# Nanobody substitutions against a bacterial DUF6429 domain-containing protein

The target, a bacterial DUF6429 domain-containing protein: MEYDKDKVDEMTLALMFLVTSKQGDGGKAWRAFDLQTLHRLHAKGWLGEPKSREILVPVTPEGMKKAEELFRKHFQT

The starting nanobody, numbered sequentially along its chain: QVQLQESGGGLVQAGGSLRLSCAASGSSVSSLIMGWYRQAPGKQRELVAHSLTDGSIHYADSVKGRFTISRDNAKNTVYLQMNSLKPEDTAVYYCNAVEEITPLDSDDYWGQGTQVTVSS

Modelled complex:
């Protein structure tokens, strides 16, 4: 099935806002999403490296800002 | 177990080109997320190029238009073609492979690295 990967990435990051805890100028989030999406988000500079066997993934400072922006854009009432 | 062996590093003048190779064994590169990272002395390791199994290819901004990642499935090898090299490209370059174990988790593999030195 063909789908819009960039939109999936944005929606995934937006939802990660709910499960991201602040750590320094970045954060950590539960990584319960597919590996391809996580690695695309890493390549976009929003996540740190998704590492084998770790249940948390780093969220970069840019990723923290973008996650909040996308969450507000799509889900704020 | 996936094993990765980099080759093709060396000394090159600014403006020159190199092609790095990453030969894989233990699994087909066609089923792996393949990447090139680099680490310069005193700096953190950074993503250079990324080739995902969904067909996505990404480059760090500092190398866009100069570097190209590619795959040769018949040789089970991934390449990094580096053109228009600059002294700031000097680093140890590492091949990385991510093998999906479940849709949500992976095994990660790294090569030993190959030195690229770009003289001015």
């Amino acid at each position: 099935m063909e789908y819009d990967k960039d939109k999936v990435d944005e929606m995934t990051l937006a939802l990660m806002f709910l499960v991201t805890s602040k750590q320094g100028d970045g954060g950590k989030a539960w990584r319960a999403f597919d590996l391809q999406t996580l690695h695309r988000l890493h390549a976009k500079g929003w996540l740190g490296e998704p590492k084998s066997r770790e249940i948390l993934v780093p969220v970069t400072p840019e990723g923290m800002k973008k996650a909040e922006e996308l969450f507000r854009k799509h889900f704020q009432t | 177990q996936v094993q990765l062996q980099e080759s093709g590093g060396g000394l090159v003048q600014a403006g020159g080109s190199l092609r790095l190779s990453c030969a894989a064994s233990g699994s087909s590169v066609s089923s792996l997320i393949m990447g090139w990272y680099r680490q310069a002395p005193g700096k953190q390791r950074e993503l250079v190029a990324h080739s995902l199994t969904d067909g996505s290819i990404h480059y760090a901004d500092s190398v866009k238009g100069r570097f190209t990642i590619s795959r040769d499935n018949a040789k089970n090898t991934v390449y990094l073609q580096m053109n228009s090299l600059k002294p700031e490209d000097t680093a140890v370059y590492y091949c990385n492979a991510v093998e999906e174990i479940t849709p949500l988790d992976s095994d990660d593999y790294w090569g030993q690295g190959t030195q690229v030195t770009v003289s001015s």

All structures here, and all judgments of whether binding rises, falls or holds, are computed rather than measured.

## The CDR3 loop

Consider S106V in the binder's CDR3. Does it raise, lower or preserve binding relative to the parent sequence, the best design so far?

Prediction: It lowers it. Valine replaces a hydroxyl with a methyl and adds a branch, but neither design is placed reliably on the target, so contacts cannot explain the loss.

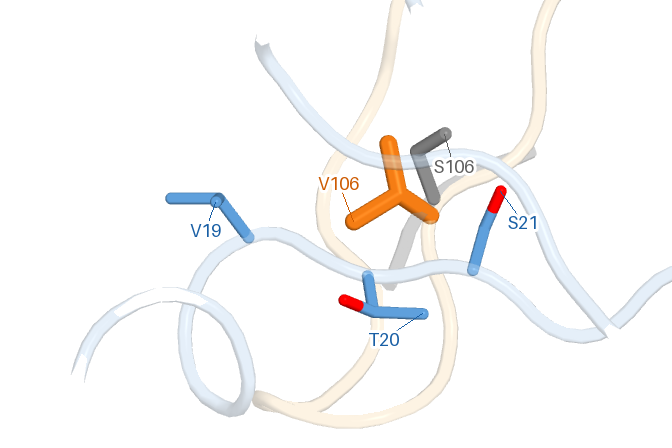
S106V near target V19, T20 and S21, with the old binder laid onto the new pose, the old side chain gray, the new one orange and target residues blue. Here and below, any dashes link polar atoms that lie close in one sampled model; the text follows the consensus of the predictions, so the two can differ.

Do V98T and L104M, together in CDR3, do anything to binding at all?

Prediction: Yes, they weaken it. Threonine adds polarity and methionine flexibility, but the pose remains uncertain and neither can be singled out.

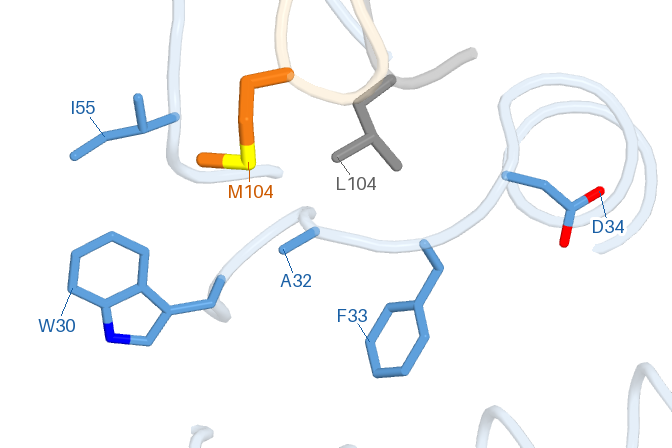
L104M with target W30, A32, F33, D34 and I55.

Can the CDR3 pair L104H and D108N be regarded as beneficial for engaging the target?

Prediction: Yes, it is beneficial, and a credible pose emerges. H104 rests against target A32 while its backbone hydrogen-bonds to target R31. The N108 side chain bonds to the backbone of target P50, as an amide can and a carboxylate cannot if the partner is a carbonyl. The pair shares the credit and enters the parent sequence.

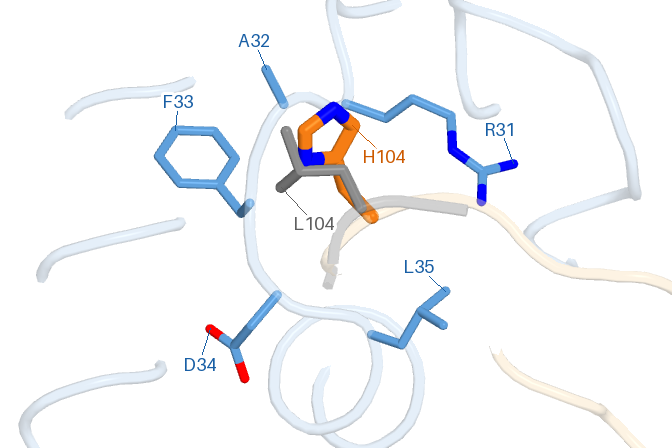
L104H with target residues R31 through L35.

## CDR2 and CDR3 on the target's helix and loops

Consider L52I in CDR2 with D105R in CDR3. Do they raise, lower or preserve binding?

Prediction: They lower it sharply, and the pose becomes unreliable. Binder L52 lay against Q36, H39 and R40 on a target helix, while D105 formed a salt bridge with target R53. Arginine could repel R53, and isoleucine's different branching could spoil the fit on the helix. Either may be responsible.

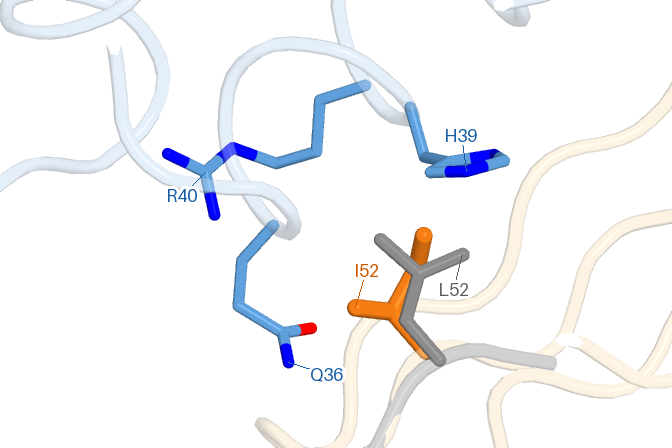
L52I with target Q36, H39 and R40.

Does H50D in CDR2 do anything to binding at all?

Prediction: Not really, it is about neutral. The binder's histidine leans on target H39, whereas the shorter aspartate only grazes H39 and A43. The ring seems dispensable, but the parent sequence keeps it.

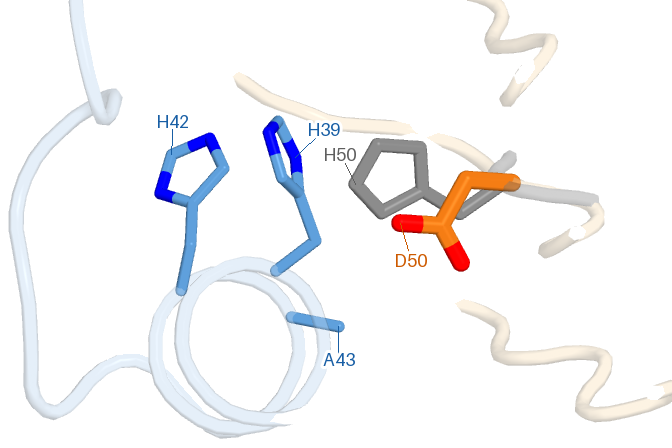
H50D with target H39, H42 and A43.

Can N108E in CDR3 be regarded as beneficial?

Prediction: No, it is highly detrimental, leaving no dependable pose. Asparagine bonded to the backbone of target P50. Glutamate is longer, cannot donate a hydrogen bond, and may bring negative charge too near target E49.

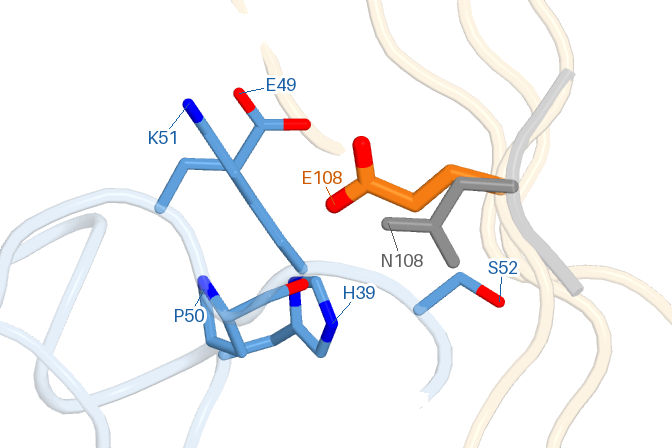
N108E, laid onto the earlier design's pose, with target H39 and E49 through S52.

Consider D105N in CDR3. Does it raise, lower or preserve binding?

Prediction: It raises it. The salt bridge to target R53 disappears, but asparagine still touches that residue and hydrogen-bonds to the backbone of target E54 as well as R53. Binder I101 now meets R53. Binder S106 trades its earlier bonds to target S52 and R53 for a backbone-to-backbone bond with R53. Fitting this loop's backbone apparently matters more than charge at position 105. N105 is carried forward.

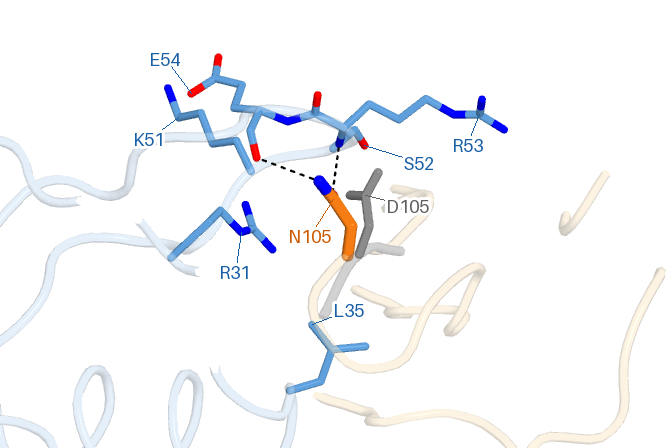
D105N with target R31, L35 and K51 through E54.

Does D107Q in CDR3 do anything to binding at all?

Prediction: Yes, it weakens it greatly, and the binder's placement becomes uncertain. D107 supplied the remaining salt bridge to target R53, which neutral glutamine cannot form. The charge that position 105 could spare seems to be needed here.

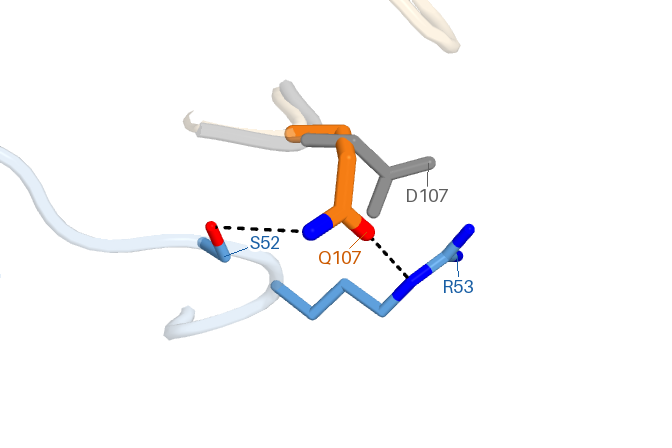
D107Q with target S52 and R53.

Can E100R with S106Y, both in CDR3, be regarded as beneficial?

Prediction: No, they are strongly detrimental, with no trustworthy pose. Both original residues touched target L35, and S106 also paired backbones with target R53. Charge reversal or the bulky ring could disturb this arrangement, and the mutant does not separate them.

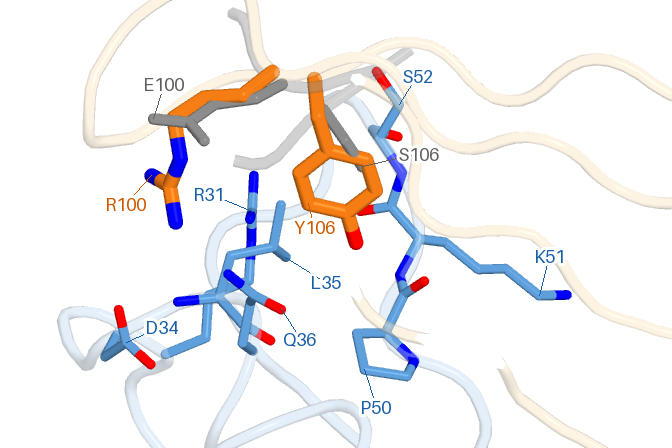
S106Y and E100R with target R31, D34 through Q36 and P50 through S52.

Consider N108R in CDR3. Does it raise, lower or preserve binding?

Prediction: It lowers it steeply, and the pose is no longer credible. N108 bonded to the backbone of target P50 and, through its own backbone, to target S52. Since long side chains of either charge do badly, the site probably needs a short, neutral amide.

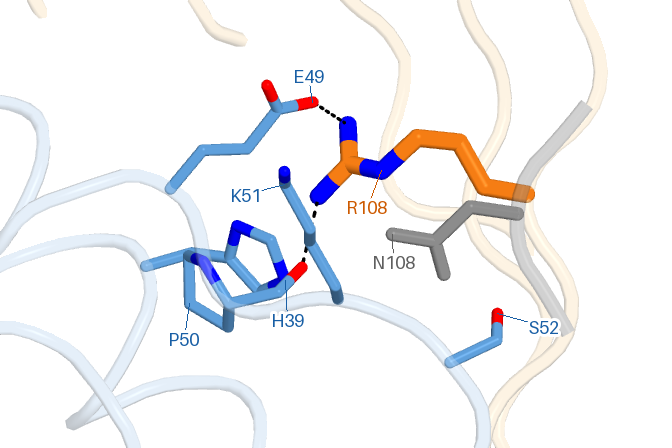
N108R with target H39 and E49 through S52.

## Around target L35, Q36 and H39

Does T53F in CDR2 do anything to binding at all?

Prediction: Yes, it strengthens it. Threonine's side-chain hydrogen bond to target Q36 goes, but the backbone bond stays, and the new ring lies across target L35 and Q36. Binder D54 gains its own backbone bond to Q36. Binder I33, H50 and D54 lose close contact with target Q36, A43 and K5, respectively. Covering the hydrophobic L35 plausibly outweighs those losses. F53 joins the parent sequence.

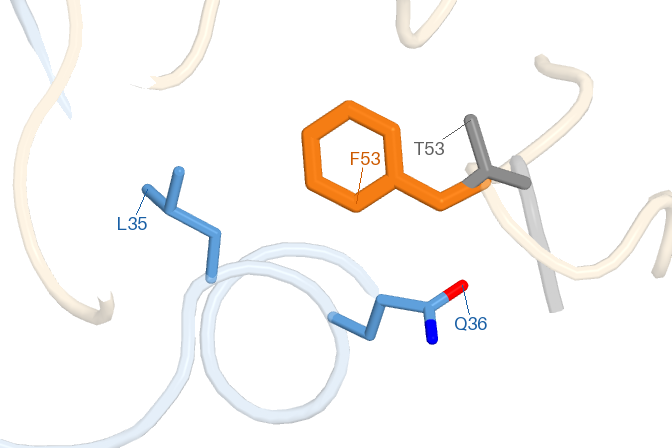
T53F with target L35 and Q36.

Can S106L in CDR3 be regarded as beneficial?

Prediction: No, it is very detrimental, and the pose turns doubtful. Leucine might seem a natural partner for target L35, but serine touches L35 while pairing backbones with target R53. A larger side chain may push those backbones apart.

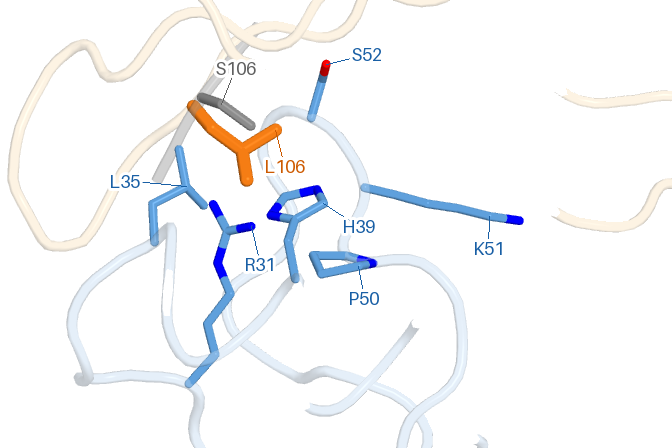
S106L with target R31, L35, H39 and P50 through S52.

Consider H50Q in CDR2. Does it raise, lower or preserve binding?

Prediction: It lowers it. Glutamine still touches target H39, as binder V98 now does too. Binder H58 gains a bond to the backbone of target A43 but leaves target R40, and binder W110 leaves target E49. These shifts do not clearly explain why glutamine costs more than aspartate.

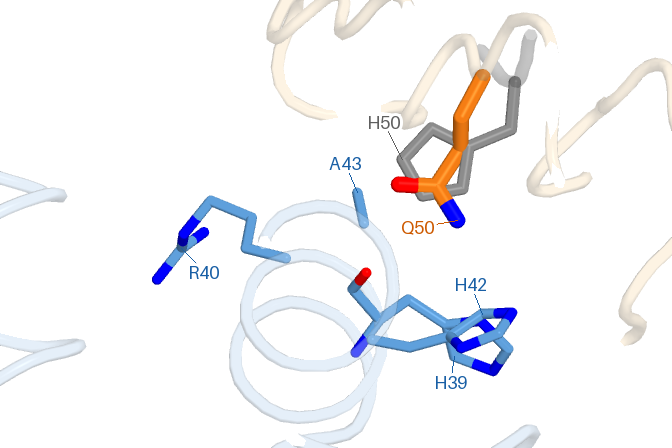
H50Q with target H39, R40, H42 and A43.

## The target's R53 loop and helix face

Do N105Y and D107E, together in CDR3, do anything to binding at all?

Prediction: Yes, they weaken it. Tyrosine touches target R53 and E54 and keeps the bond to the R53 backbone, but loses the bond to E54. Glutamate preserves the R53 salt bridge and adds a hydrogen bond to target S52. The missing E54 bond may be the cost, though neither substitution is isolated.

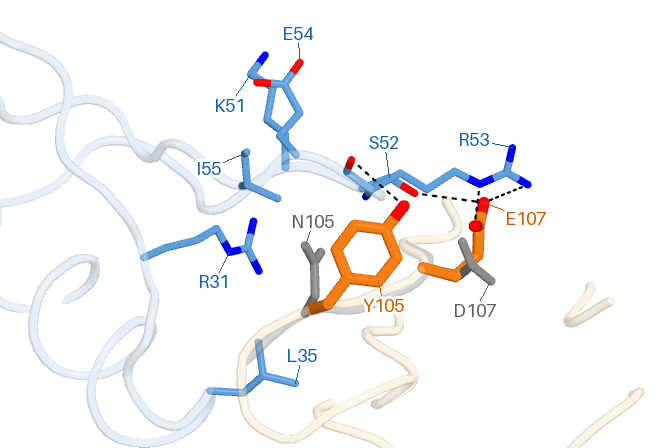
N105Y and D107E with target R31, L35 and K51 through I55.

Can L52F with D54K, both in CDR2, be regarded as beneficial?

Prediction: No, they are severely detrimental, and no convincing pose remains. Binder L52 sat against target Q36 and R40, where a ring may not fit. Binder D54 touched Q36 and formed a salt bridge with target K5, which lysine would be expected to repel. The blame cannot be divided.

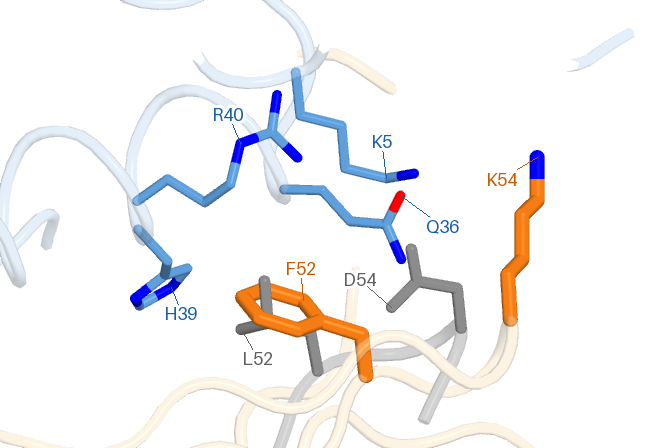
L52F and D54K with target K5, Q36, H39 and R40.

Consider S106D in CDR3. Does it raise, lower or preserve binding?

Prediction: It lowers it greatly, leaving the pose unresolved. Aspartate would put a charge where serine meets the hydrophobic target L35. Every replacement tried here is also larger than serine, which suggests limited room.

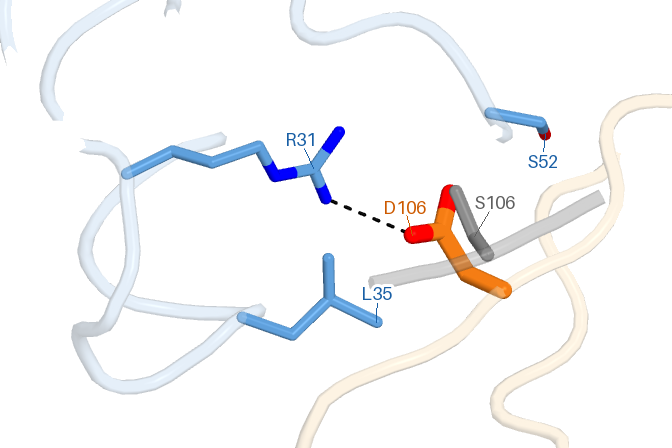
S106D with target R31, L35 and S52.

Does H58N in CDR2 do anything to binding at all?

Prediction: Yes, it strengthens it. Histidine touched target R40 and A43, while the smaller asparagine touches only A43. Relief of crowding beside R40 is possible, but the contacts alone do not explain the gain. N58 is kept.

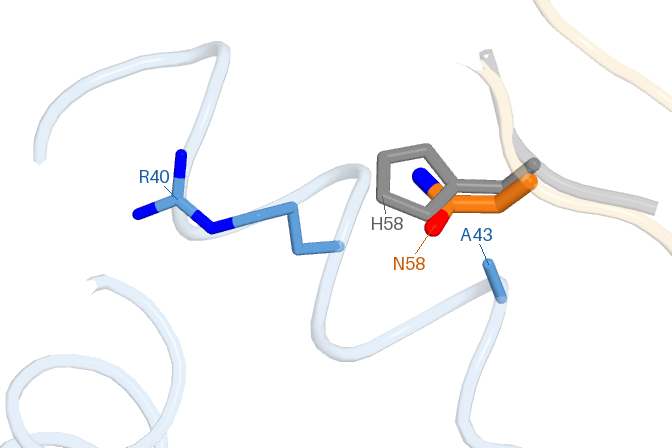
H58N with target R40 and A43.

## What the target wants

The best design carries T53F, H58N, L104H, D105N and D108N. Its modelled interface is confident, and it is predicted to bind far better than the start.

Its sequence: QVQLQESGGGLVQAGGSLRLSCAASGSSVSSLIMGWYRQAPGKQRELVAHSLFDGSINYADSVKGRFTISRDNAKNTVYLQMNSLKPEDTAVYYCNAVEEITPHNSDNYWGQGTQVTVSS

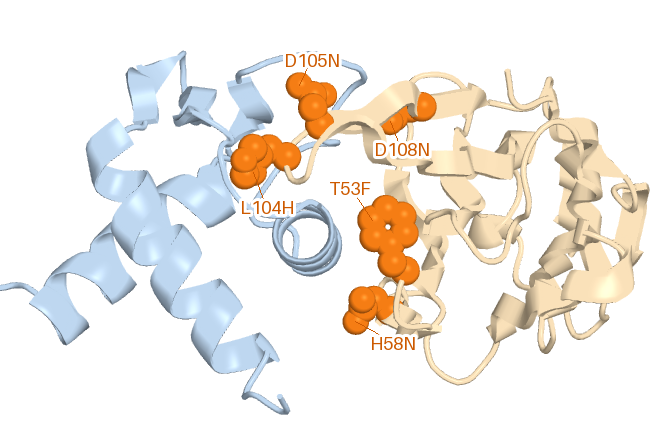
The final complex, with the target pale blue, the binder pale orange and side chains that differ from the start as orange spheres.

The predictions favor a CDR3 that follows the target's P50 to E54 loop, with short amides at binder positions 105 and 108 bonding to its backbone. They also favor a small serine at 106 and an acid at 107 for target R53. Binder H104 meets target R31 through F33, though its contribution was never isolated.

On the target's helix, they favor an aromatic ring at binder position 53 over target L35 and Q36, and a small amide at 58 beside target A43. Binder position 50 accepts histidine or aspartate better than glutamine. Binder L52 and D54, the latter paired with target K5, seem worth keeping, although they were changed only in double mutants. In the framework, which was never varied, Y37 and L47 meet target H42, while R45 and W110 meet target E49.

The predictions argue against enlarging position 106, putting long charged side chains at 108 or neutralizing 107. More tentatively, they also argue against placing positive charge opposite target K5 or R53.